# Designing a minibinder for biotin carboxyl carrier protein

A methionine sits in a loop right beside the lysine that carries biotin in the target, the biotin carboxyl carrier protein of acetyl-CoA carboxylase.

Target sequence: MSEVDAQLPGVFYRRPSPDADPYIKPGDKVEPGQTLGLIEVMKTYNEIKAETAGVITKVLLDDGDEVEVGQPLFELDES

Starting binder, a 74-residue helical design: DDEILDYFKLLLKNAKKVIKDKNLSSEKKIEYLESILQQVVQIENNYDPDEFSEEAFETMYSLVGLIEEFIASQ

Backbone model:
Amino acid sequence: MSEVDAQLPGVFYRRPSPDADPYIKPGDKVEPGQTLGLIEVMKTYNEIKAETAGVITKVLLDDGDEVEVGQPLFELDES
Amino acid sequence: DDEILDYFKLLLKNAKKVIKDKNLSSEKKIEYLESILQQVVQIENNYDPDEFSEEAFETMYSLVGLIEEFIASQ
């Protein structure tokens, strides 16, 4: 079990726009480089990407939540 | 008003928190601090110097100096 942490402070989003589906949900299999969410910085969106393959087990935040560097965003099972 | 300054202050706050975090390895601290430095470079590249207040430049230089000093000490 590992975590995907915020690399920058900003505002977290699970989806590319308010009307879109989330990038991922608990249970989804992900690949390295796959977008998991966004951090908004000064009206610019920075993609949060998986570094390893695995299954997302939890999404720890909601759209609009403020994040700090190092804050856990997702839990991932690499098995 | 001054979004660039406000974000540089936020980056500085986060950099200080990372440096002081007893639960982070030196390697993880450097990873986060380098991410912050990359964001500073990105902001410099995406905005004209005329968009930076004097205080924004001062905060930016303090931030970069803090990070570089820490990394050099590791």

Binder helix 1 lies across target Met42, Pro9 and Val69, while helix 2 meets target Gln7 and Leu8. Below, target residues are always marked as such, and all others belong to the binder. Each step edits the best design so far and is compared with it. All structures and outcomes are computed predictions, not measurements.

## Step 1: E31Q/Y32E/V41A/E69D

What happens when an edit set swaps an interface ring for an acid?

Prediction: The modelled interaction gets much weaker, with no reliable binding arrangement. Tyr32 had rested against target Gln7, Val69 and Gly70 and hydrogen-bonded to target Asp5, which glutamate might repel. Glu31 had bonded to target Gln7, so its edit may contribute too. Binder positions 41 and 69 had no lasting contact.

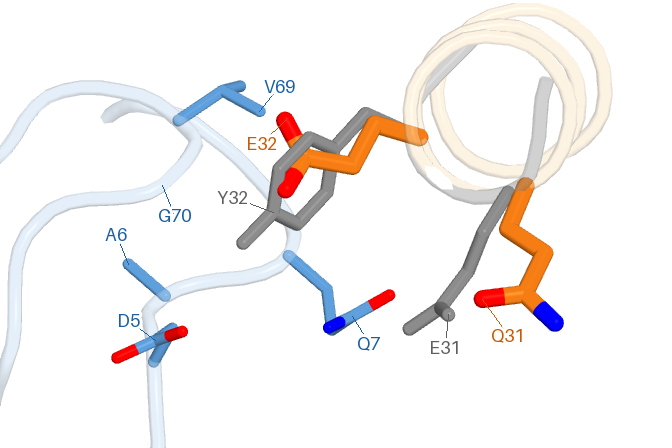
Y32E/E31Q overlaid on the earlier pose near target Asp5, Gln7 and Val69, with old side chains gray, new ones orange and target residues blue. Dashes in these pictures mark polar contacts in a single prediction; the discussion ignores those that don't recur across predictions.

## Step 2: Y7F/K17R/V18A/Y47W

How do edits within the same chemical families fare?

Prediction: They are predicted to be strongly deleterious. Phe7 lacks the hydroxyl of Tyr7 and loses both the backbone hydrogen bond and the packing with target Pro9. Ala18 no longer reaches target Val69. Arg17 keeps the salt bridge to target Glu68 and Trp47 still meets target Met42, so positions 7 and 18 are the likelier causes.

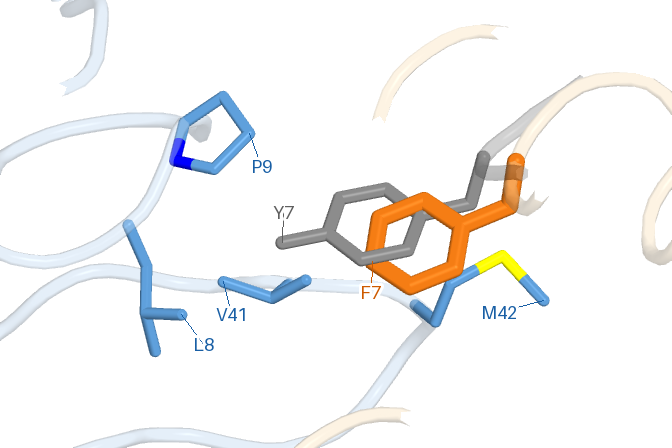
Y7F beside target Pro9, Val41 and Met42.

## Step 3: Y7W/V40I/I43L/N46K

What follows from a larger ring at 7 and three edits in helix 2?

Prediction: The set is predicted to boost binding and is carried forward. Trp7 gives up target Pro9 but covers target Gly10, Val41 and Met42. Unlike Asn46, Lys46 reaches target Lys43, lying against it and bonding to its backbone. Leu43 stays on target Met42, now joined by Ile4, while Ile40 makes no steady contact. Gln39 gains a hydrogen bond to target Asn46. Fuller enclosure of the methionine loop may explain the gain.

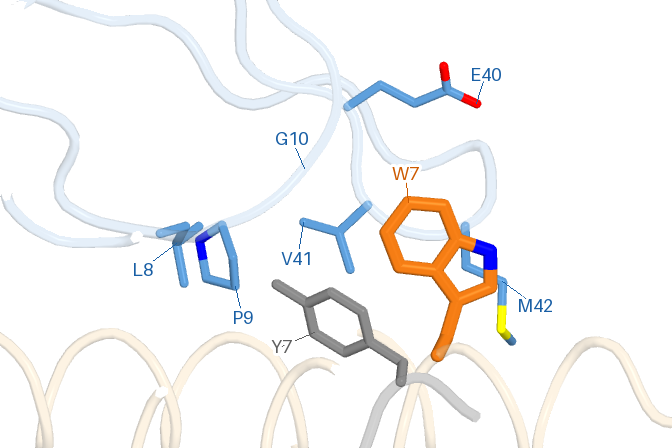
Y7W among target Pro9, Gly10, Val41 and Met42.

## Step 4: L11S/L43F

What if one leucine turns polar and another aromatic?

Prediction: Predicted affinity decreases. Ser11 only grazes target Pro9, and Asn14 slips off that proline. Phe43 adds contact with target Val41, but Trp7 trades target Gly10 and Met42 for target Pro9, perhaps crowded by the new ring.

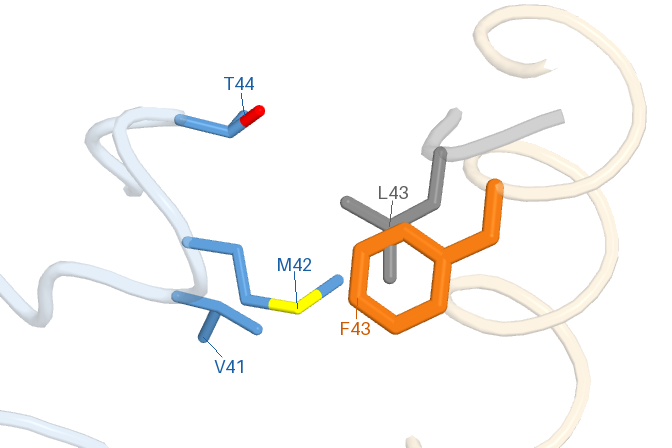
L43F near target Val41, Met42 and Thr44.

## Step 5: W7F/I36V/K46W/Y47N

How does redistributing the aromatic residues play out?

Prediction: It is predicted to diminish binding sharply, and no convincing complex emerges. Trp7 and Tyr47 had both flanked target Met42, Lys46 had held target Lys43, and Ile36 had brushed target Leu8. Disturbing several supports of one loop together is a plausible cause.

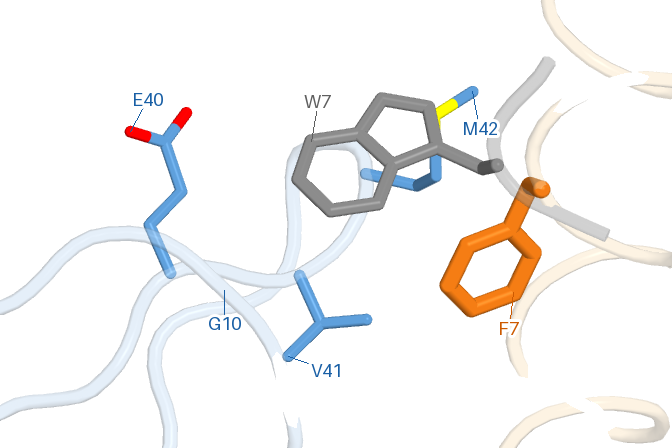
W7F with target Gly10, Val41 and Met42.

## Step 6: L10V/Q39N

Does shortening two side chains by one carbon each matter?

Prediction: The modelled interaction gets weaker. Val10 still meets target Pro9. Asn39 keeps target Leu8 but loses target Val41 and the hydrogen bond to target Asn46, suggesting that the amide needs glutamine's reach. Ile4 also leaves target Met42.

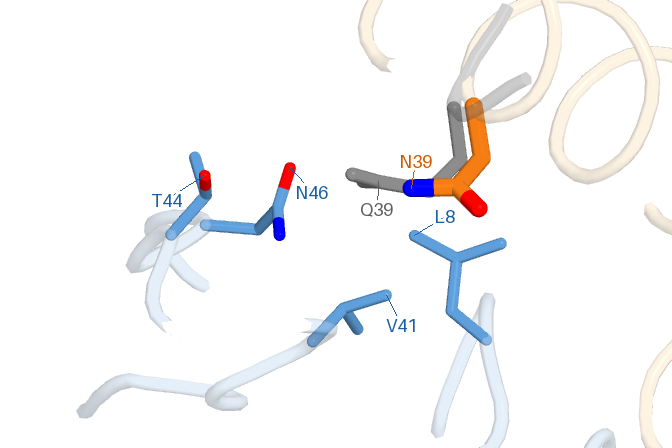
Q39N facing target Leu8, Val41 and Asn46.

## Step 7: N14V/E31D

What comes of a nonpolar residue at 14 and a shorter acid at 31?

Prediction: Predicted affinity decreases steeply. Asn14 had nestled between target Pro9 and Val69, hydrogen-bonding to the valine's backbone. Val14 retains only the packing on target Val69, since its side chain cannot form such a bond. Asp31 loses the bond to target Gln7, and the Lys17 salt bridge to target Glu68 also disappears.

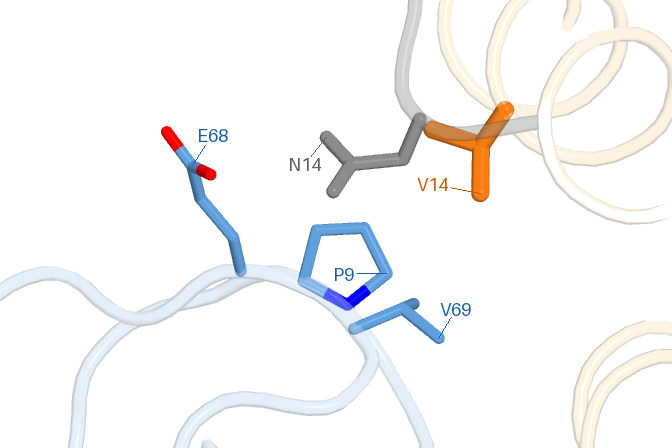
N14V beside target Pro9, Glu68 and Val69.

## Step 8: N14D/K17Q/L43K/Y47F

How does the interface respond to rearranged charges?

Prediction: These edits are predicted to be highly deleterious, leaving the binder's placement uncertain. Asp14 would bring negative charge near target Glu68 just as Gln17 removes the salt bridge to it. Lys43 would set a charge against nonpolar target Met42, whose backbone Tyr47 had bonded. Any of these could contribute.

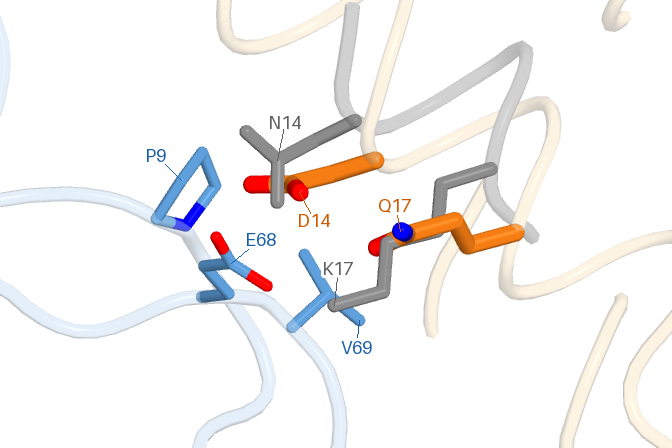
N14D/K17Q near target Pro9, Glu68 and Val69.

## Step 9: E27S/Q38N

What do two smaller polar residues in helix 2 do?

Prediction: The pair is predicted to be beneficial and is kept. Neither position holds a steady target contact before or after, so the contacts do not explain the gain.

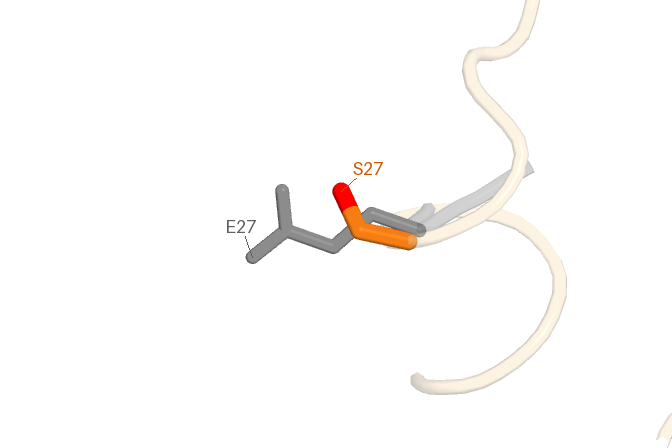
E27S, with no target residue close enough to draw.

## Step 10: L10K/L11I/N14L/I36V

What if polar and nonpolar character trade places at 10 and 14, alongside two conservative edits?

Prediction: The modelled interaction becomes far weaker. Lys10 hardly reaches target Pro9, and Leu14 keeps its packing but loses the backbone bond to target Val69. Ile11 and Val36 behave much like their predecessors, which points toward positions 10 and 14.

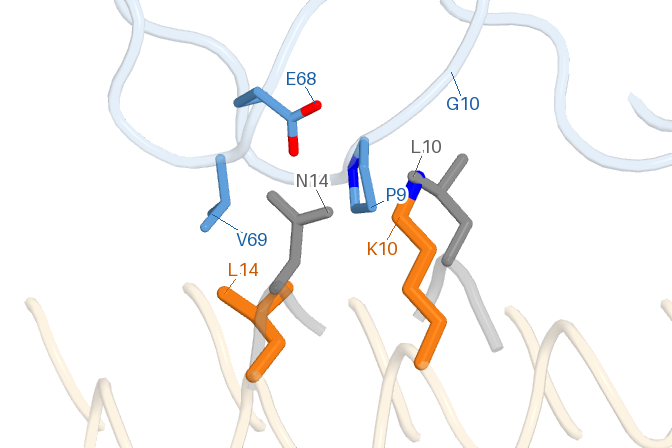
N14L/L10K around target Pro9, Glu68 and Val69.

## Step 11: L11A/E31F/E44Q/E55S

What results from trimming Leu11 and replacing three glutamates?

Prediction: Predicted affinity increases, and all four edits are carried forward. Phe31 exchanges a hydrogen bond to target Gln7 for packing against it and removes a negative charge near target Glu51. Ala11 only skims target Pro9, but Trp7 now lies on that proline and bonds to its backbone, possibly using the vacated space. These gains may outweigh the lost Lys17 salt bridge and the lost bond from Ser35 to target Gln7. Positions 44 and 55 remain off the interface.

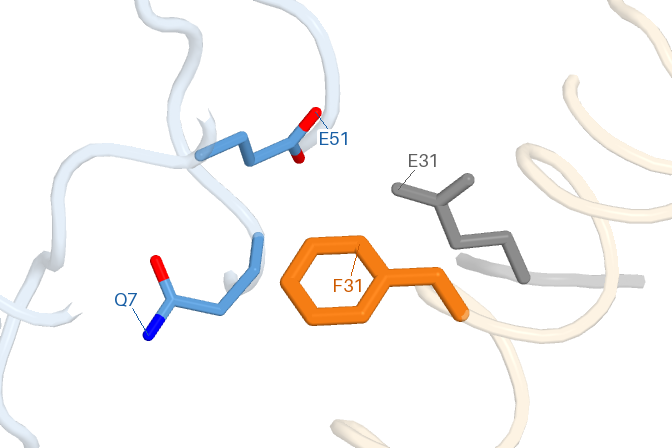
E31F next to target Gln7 and Glu51.

## Step 12: L10A/A11L

Does the order of a neighbouring leucine and alanine matter?

Prediction: The swap is predicted to diminish binding greatly. Leu10 had touched target Pro9 and Glu68, and Ala10 reaches neither. Leu11 regains the proline, but hydrogen bonds vanish from Trp7 to target Pro9 and from Asn14 to target Glu68. Leucine at 11 apparently cannot stand in for leucine at 10.

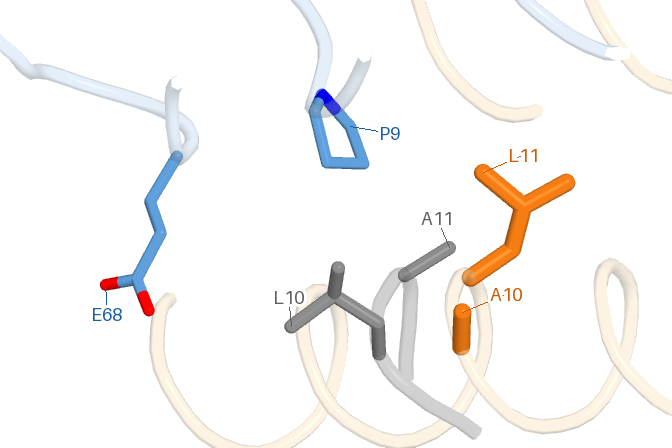
L10A/A11L beside target Pro9 and Glu68.

## Step 13: E3L/A11M/Y32A/K46Y

What happens when tyrosine leaves 32 and appears at 46 while helix 1 grows more hydrophobic?

Prediction: A large decrease in predicted affinity follows. Ala32 loses target Val69 and scarcely meets target Gln7, while Leu3 makes only slight contact with target Met42. Met11 lies on target Pro9 as Trp7 loses hold of it, suggesting competition for space. Tyr46 rests on target Lys43 and Thr44, evidently without compensating.

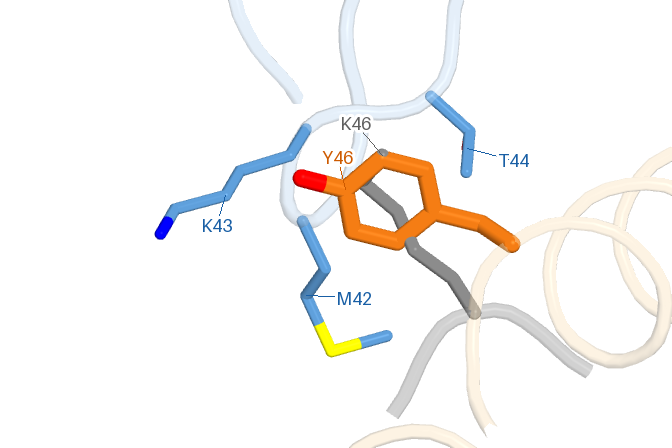
K46Y near target Met42, Lys43 and Thr44.

## Step 14: K13Q/F31L/L43R/K46Y

How does a set with arginine facing the methionine loop fare?

Prediction: It is predicted to be strongly deleterious. Arg43 hydrogen-bonds to target Thr44 and the backbone of target Met42, but abandons target Val41. Tyr46 loses target Lys43, Leu31 only brushes target Gln7, and Gln13 drops a marginal contact with target Glu68. The new polar bonds seem not to repay the lost packing.

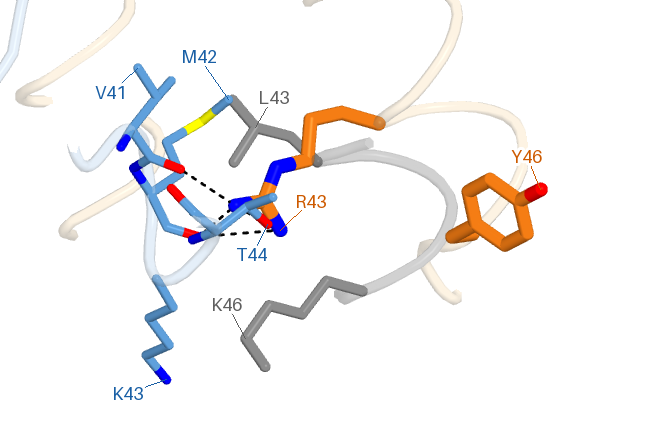
L43R/K46Y along target Val41, Met42, Lys43 and Thr44.

## Step 15: N14V/S35L

What if two small polar interface residues become hydrophobic?

Prediction: The modelled interaction gets much weaker, and the binder finds no dependable position. Asn14 had bonded to target Glu68 and the backbone of target Val69, which valine's side chain cannot do. Ser35 had fitted against target Gln7 and Leu8, where leucine may be too bulky.

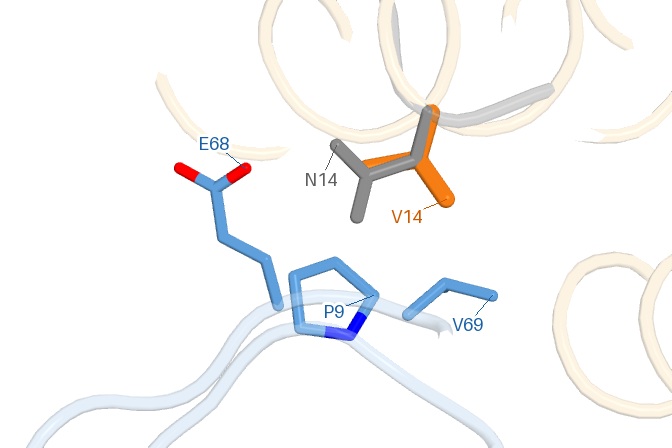
N14V overlaid on the earlier pose beside target Pro9, Glu68 and Val69.

## Step 16: E3R/I4M/N14L/I36V

How does leucine at 14 do alongside a changed start to helix 1 and a smaller residue at 36?

Prediction: Predicted affinity decreases markedly. Leu14 still touches target Pro9 and Val69 but forfeits asparagine's hydrogen bonds, a likely cost. Met4 keeps target Met42, whereas Arg3 only grazes it and Tyr47 stops packing there. Val36 remains at the fringe of target Leu8.

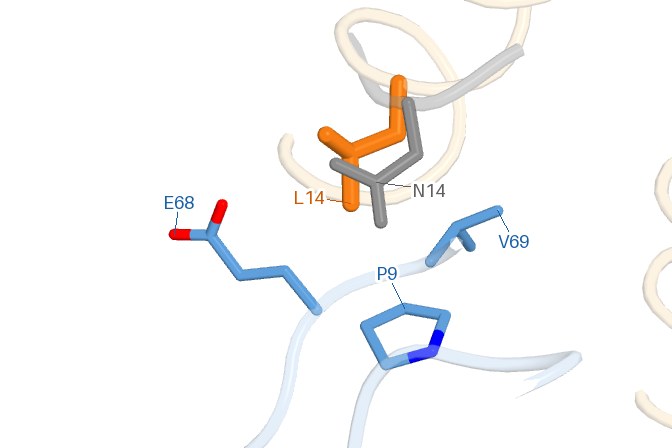
N14L with target Pro9, Glu68 and Val69.

## The resulting design

The best design overall comes from step 11 and includes the edits of steps 3 and 9. Its predicted binding is far better than that of the start, and its interface is modelled with confidence.

Final sequence: DDEILDWFKLALKNAKKVIKDKNLSSSKKIFYLESILNQIVQLQNKYDPDEFSESAFETMYSLVGLIEEFIASQ

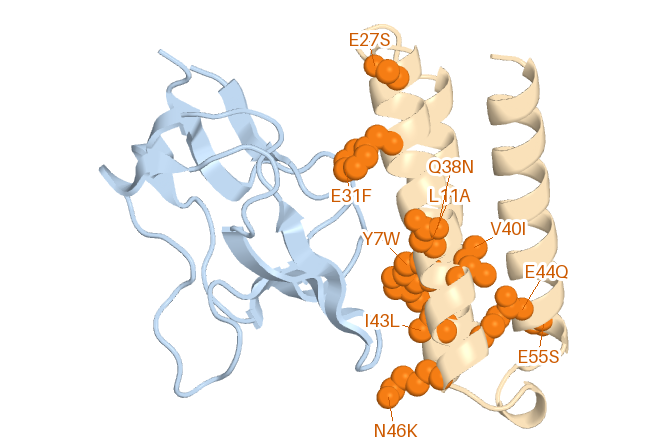
The final complex, with the target pale blue, the binder pale orange and side chains that differ from the start as orange spheres.

## What this target wants

Because edits always came in groups, preferences at single positions are inferences.

Around target Val41 and Met42, the predictions favor a largely nonpolar enclosure of Ile4, Trp7, Leu43 and Tyr47. Long side chains extend it, with Lys46 on target Lys43 and Gln39 bonding to target Thr44 and Asn46. At target Pro9, they favor Leu10 and Trp7, with a small alanine at 11.

At target Glu68 and Val69, they favor Asn14, a neutral amide that both packs and hydrogen-bonds. Every set that replaced it fared far worse. Over target Gln7, they favor aromatic Phe31 and Tyr32 beside a small Ser35.

The predictions argue against shortening positions 10, 32 or 39, placing a charge at 43, or bringing acids near target Asp5, Glu51 or Glu68.